# Antibody Fv edits against ribosomal protein uL29

Target, large ribosomal subunit protein uL29 from Cyanobacterium: MAYRSIAEARNLSDEELTAEITSAKQKLFQLRLAQTTGRLEKPHEFKHTRRWVAQLLTIQTERQKGIVRKTTSNIGA

Starting Fv, numbered sequentially along each chain: VH: EVQLVESGGGLVQPGGSLRLSCAASGFDFSGALIHWVRKAPGKGLEWVARIYIKHDIKRYADSVKGRFTISADTSKNTAYLQMNSLRAEDTAVYYCSREDFEVPNGLAYWGQGTLVTVSS VL: DIQMTQSPSSLSASVGDRVTITCRASQDIDDFLAWYQEKPGKAPKLLIYSADTLHSGVPSRFSGSRSGTDFTLTISSLQPEDFATYYCQQNYRGTVTFGQGTKVEIK

All structures and binding effects described here came from computational prediction, not from laboratory measurement.

Round 1. Judged against the starting sequence, heavy R50Y had a looser predicted hold. Heavy Arg50 had formed a salt bridge with target Glu16 and a hydrogen bond to the backbone of target Asn11. The variant could not be placed reliably, but an uncharged tyrosine presumably suited this acidic spot less well.

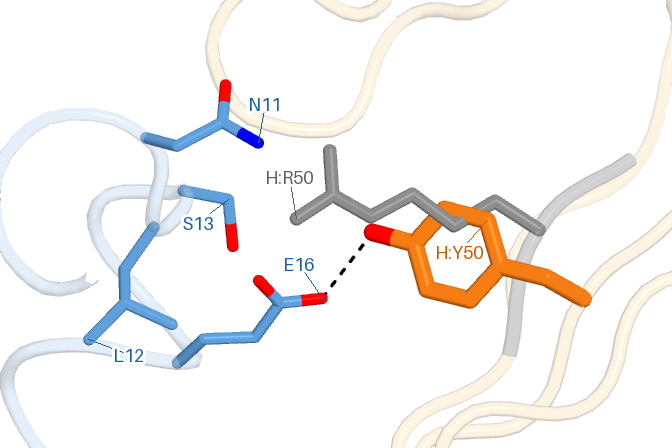
Heavy R50Y near target Asn11 and Glu16, with the old side chain gray, the new one orange and target residues blue. In every panel, a dashed line is a polar contact in that particular model; the description keeps to bonds found in a majority of the models.

Round 2. Heavy K54P was predicted to bind better and became the parent sequence. The lysine had paired with target Glu20 but also sat near the positive target Arg4. Proline only grazed Glu20, so relief from repulsion, or a stiffer CDR-H2, may have outweighed the lost salt bridge.

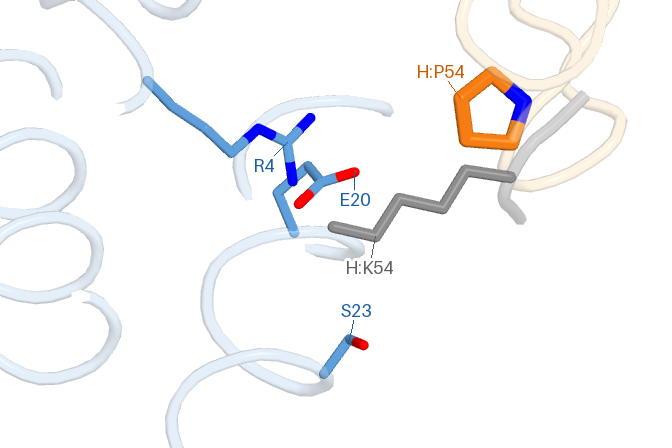
Heavy K54P near target Arg4, Glu20 and Ser23.

Round 3. Heavy Y52L was strongly unfavorable for predicted binding. The tyrosine had rested against target Leu12, Glu16 and Glu20 and hydrogen-bonded to Glu20. No dependable pose emerged for leucine, which probably could not replace the broad ring and its hydroxyl.

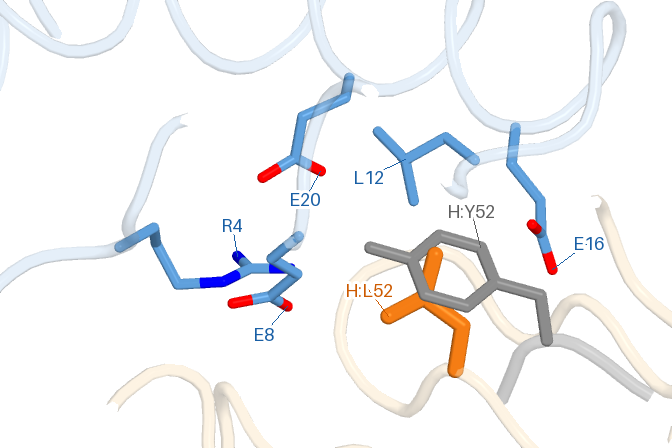
Heavy Y52L near target Leu12, Glu16 and Glu20.

Round 4. For light G94P, the prediction was reduced binding. Both residues only brushed the target near Ser13. However, neighboring light Arg93 traded its contacts with target Asp14 and Arg63 for hydrogen bonds to the target backbone, and heavy Glu99 lost its bond to target Asn11. Proline may have bent CDR-L3 unhelpfully.

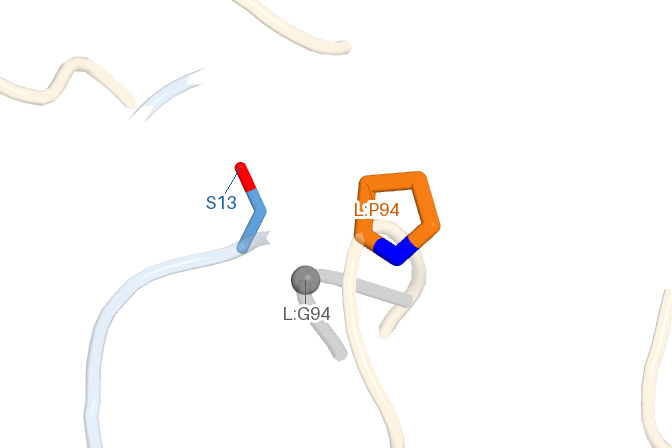
Light G94P near target Ser13, with the old binder laid onto the new pose.

Round 5. Compared with the parent sequence, light F32M had a firmer predicted hold and was kept. Both CDR-L1 side chains lay against target Arg10, so the contacts did not explain the gain.

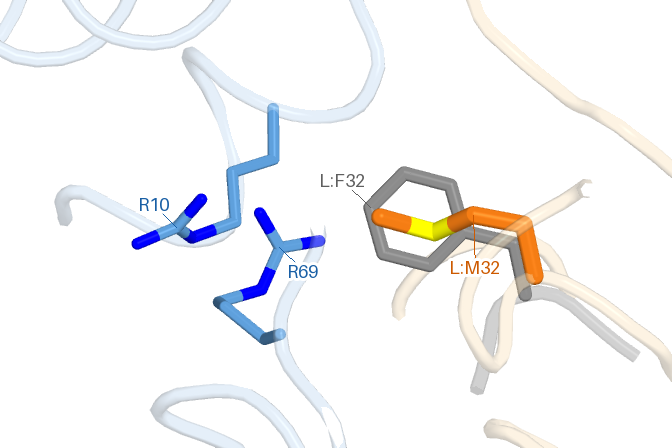
Light F32M near target Arg10 and Arg69.

Round 6. Heavy R50Y, H55Q and I57F with light S50T were predicted to bind far worse. Heavy His55 had contacted target Ala19 and Glu20, and heavy Ile57 target Glu15 and Glu16, while light Ser50 had no stable partner. The variant's placement was uncertain. Losing heavy Arg50, already costly alone, probably contributed.

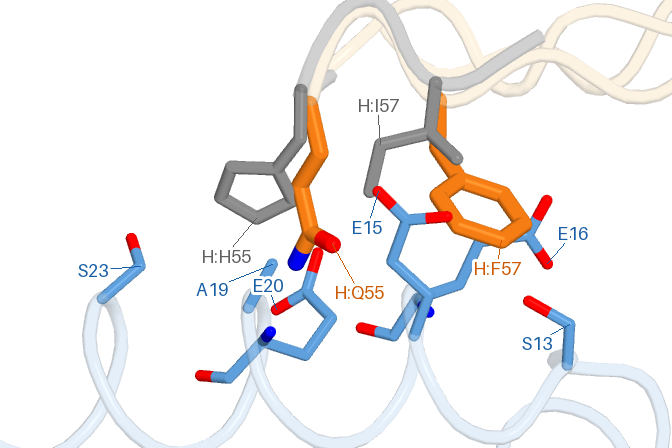
Heavy I57F and H55Q near target Glu15, Glu16, Ala19 and Glu20, with the variant laid onto the earlier pose.

Round 7. Light R93E was strongly unfavorable for modelled binding. Arginine had formed a salt bridge with target Asp14 and leaned on target Arg63 despite their shared charge. Glutamate lost both contacts and put a negative charge beside Asp14, a likely penalty. Heavy Arg59 gained a salt bridge to target Glu15, while heavy Glu99 lost its bond to target Asn11.

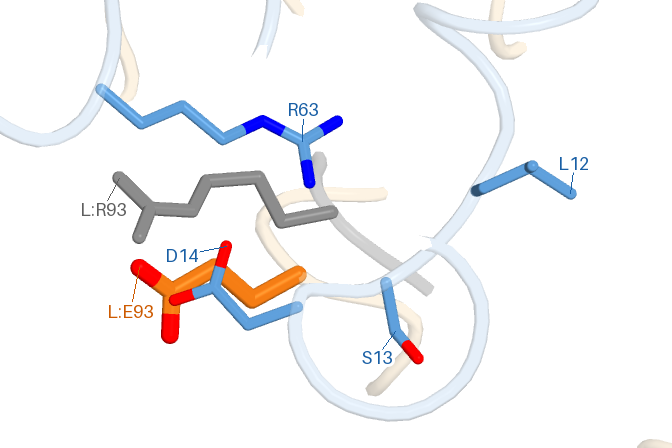
Light R93E near target Asp14 and Arg63.

Round 8. For heavy L33K and H55L with light R93E, the prediction was enhanced binding, and all were carried forward. Heavy Leu33 had scarcely reached target Asn11. In a shifted pose, lysine took over the Asn11 backbone bond from heavy Arg50 and paired with target Glu16. Heavy Leu55 lacked histidine's hydrogen bond but lay along target Ala19, Glu20 and Ser23. Light Glu93 still faced target Asp14, so the heavy edits probably offset it.

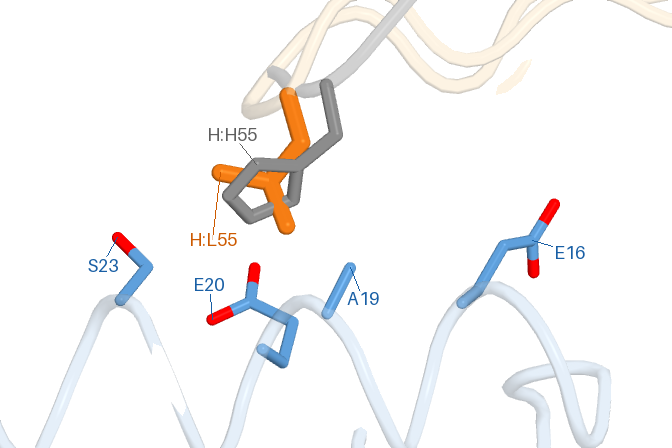
Heavy H55L near target Ala19, Glu20 and Ser23.

Round 9. Judged against the parent sequence, heavy L55F had a looser predicted hold. Phenylalanine met the same target residues, Ala19, Glu20 and Ser23, leaving no obvious cause. Its flat ring may have fitted the helix less well than branched leucine.

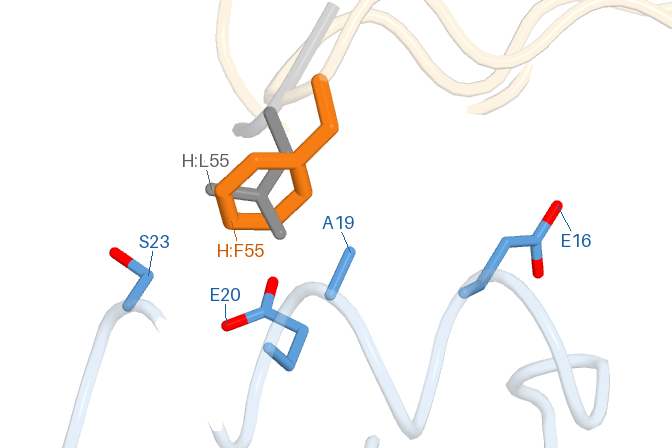
Heavy L55F near target Ala19, Glu20 and Ser23.

Round 10. Heavy K58T with light D30Q, E93R and T95S was predicted to bind better and became the parent sequence. Restored light Arg93 replaced repulsion at target Asp14 with a salt bridge and a bond between backbones, and again met target Arg63. This plausibly drove the gain, though it was not isolated here. Heavy Thr58 skimmed target Glu15, light residue 30 left target Val68 to graze Arg69, and light residue 95 still had no steady contact.

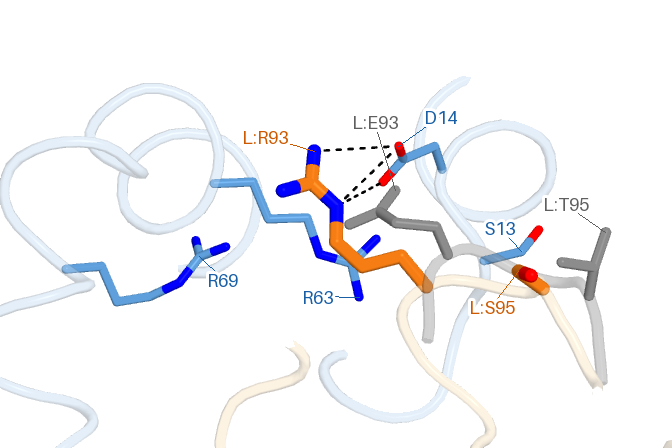
Light E93R and T95S near target Asp14 and Arg63, with the old binder laid onto the new pose.

Round 11. Heavy K33M and L55H with light R93Y were strongly unfavorable for predicted binding. Methionine lost lysine's bonds to target Asn11 and Glu16, and tyrosine kept contact with target Arg63 but not Asp14. Histidine regained a hydrogen bond to target Glu20. The missing charge pairs probably mattered, though any of the edits could have contributed.

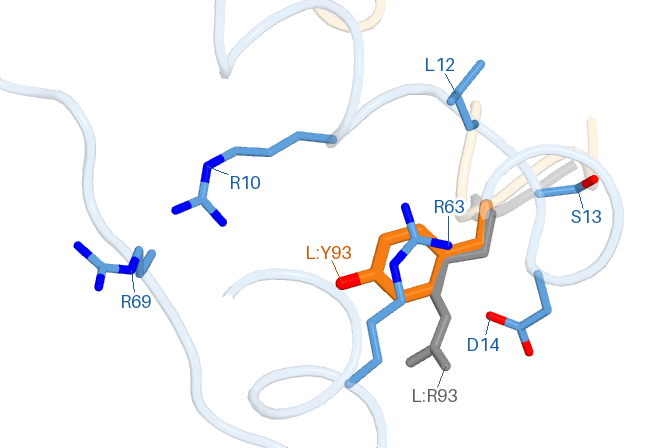
Light R93Y near target Asp14 and Arg63.

Round 12. For heavy K33F and L55H with light Q30D, the prediction was greatly reduced binding. Phenylalanine could not make lysine's polar contacts with target Asn11 and Glu16. The pose moved, and heavy Phe101 left target Ala7 and Asn11. A hydrogen bond from heavy His55 to target Glu20 and a salt bridge from light Asp30 to target Arg69 apparently did not compensate.

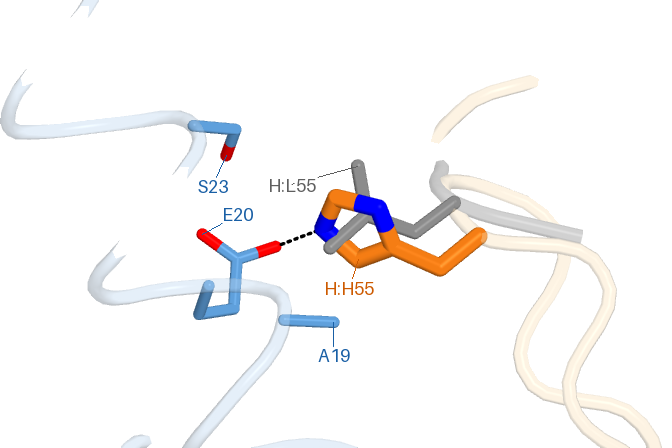
Heavy L55H near target Ala19, Glu20 and Ser23.

Round 13. Relative to the parent sequence, heavy F101Q with light D28Y, D52E and Y92I had a far looser predicted hold. In CDR-H3, heavy Phe101 had covered target Ala7, Glu8 and Asn11, whereas glutamine reached only Glu8, a possible cause of the drop. Light Tyr28 gained contact with target Val68, light Glu52 brushed target Lys70, and light Ile92 found no stable partner.

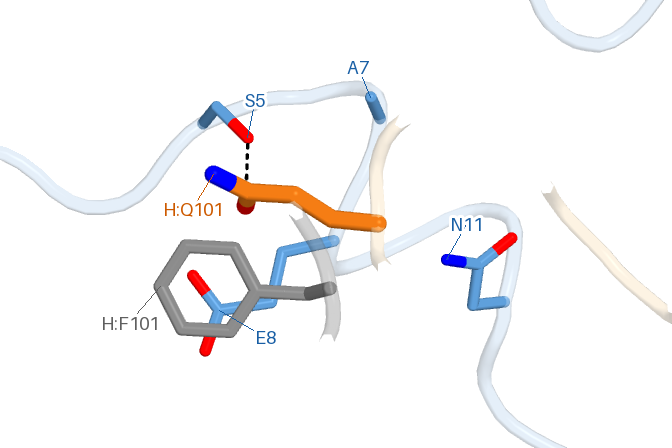
Heavy F101Q near target Ala7, Glu8 and Asn11.

Round 14. Heavy K33L and F101L with light R93Y were predicted to bind far worse. The edits removed positive partners of target Glu16 and Asp14, along with the ring over target Ala7, Glu8 and Asn11. No trustworthy pose resulted, and the individual effects could not be separated.

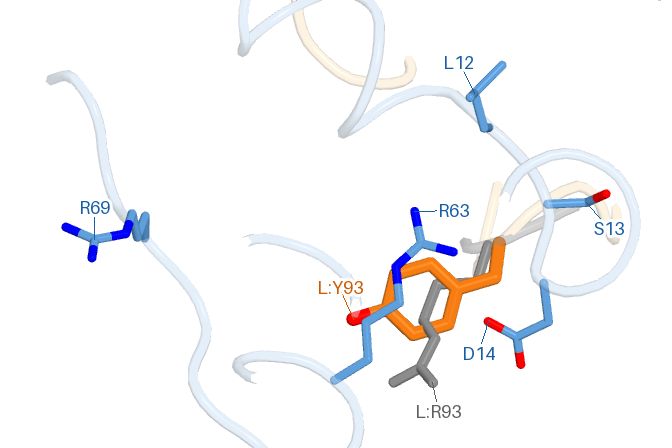
Light R93Y near target Ser13, Asp14 and Arg63.

Round 15. Heavy L55H and N105D with light Q30S and R93Y were unfavorable for computed binding. In a shifted pose, heavy Asp105 and light Asp31 gained salt bridges to target Arg69, which light Ser30 only grazed. These may have partly offset losing heavy Leu55 and the pairing of light Arg93 with target Asp14.

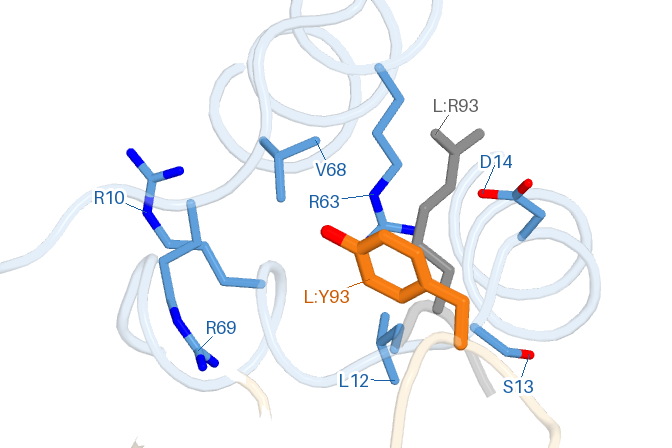
Light R93Y near target Asp14, Arg63 and Arg69.

Round 16. For heavy L55H alone, the prediction was greatly reduced binding. Histidine still met target Ala19 and Glu20 and added a hydrogen bond, but the pose moved. Heavy Phe101 lost its packing against target Ala7 and Asn11, as did light Arg93 against target Asp14. Leucine therefore seemed to help seat the wider interface.

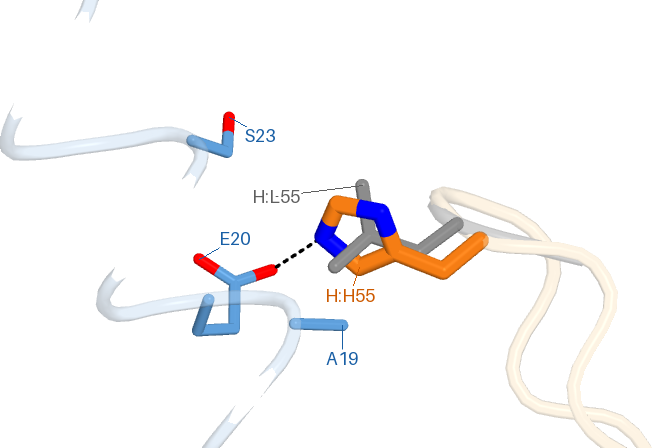
Heavy L55H near target Ala19, Glu20 and Ser23.

The best design came from round 10 and was predicted to bind far better than the start, with a confidently modelled interface. It carried heavy L33K, K54P, H55L and K58T, and light D30Q, F32M and T95S.

Final Fv: VH: EVQLVESGGGLVQPGGSLRLSCAASGFDFSGAKIHWVRKAPGKGLEWVARIYIPLDITRYADSVKGRFTISADTSKNTAYLQMNSLRAEDTAVYYCSREDFEVPNGLAYWGQGTLVTVSS VL: DIQMTQSPSSLSASVGDRVTITCRASQDIQDMLAWYQEKPGKAPKLLIYSADTLHSGVPSRFSGSRSGTDFTLTISSLQPEDFATYYCQQNYRGSVTFGQGTKVEIK

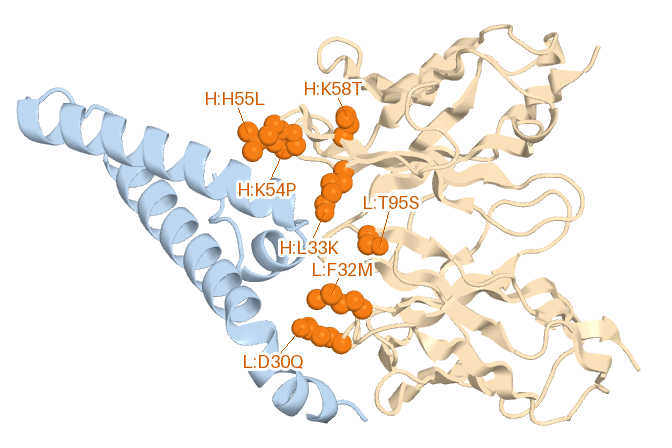
The final complex, with the target pale blue, the binder pale orange and side chains that differ from the start as orange spheres.

The predictions favored positive side chains facing the target's acidic helix: heavy Lys33 and Arg50 at target Glu16, and light Arg93 at target Asp14. They also favored aromatic heavy Tyr52 over target Leu12, Glu16 and Glu20, and aliphatic heavy Leu55 over target Ala19 and Glu20. Heavy Ile57, Glu99 and Phe101 completed the interface, and methionine was preferred to phenylalanine at light 32. Support for heavy Lys33 and aromatic heavy Phe101 came only from combined edits.

The predictions argued against histidine or phenylalanine at heavy 55, lysine at heavy 54 near target Arg4, an acid at light 93 and proline at light 94. An extra hydrogen bond or salt bridge did not ensure better predicted binding when central contacts were lost.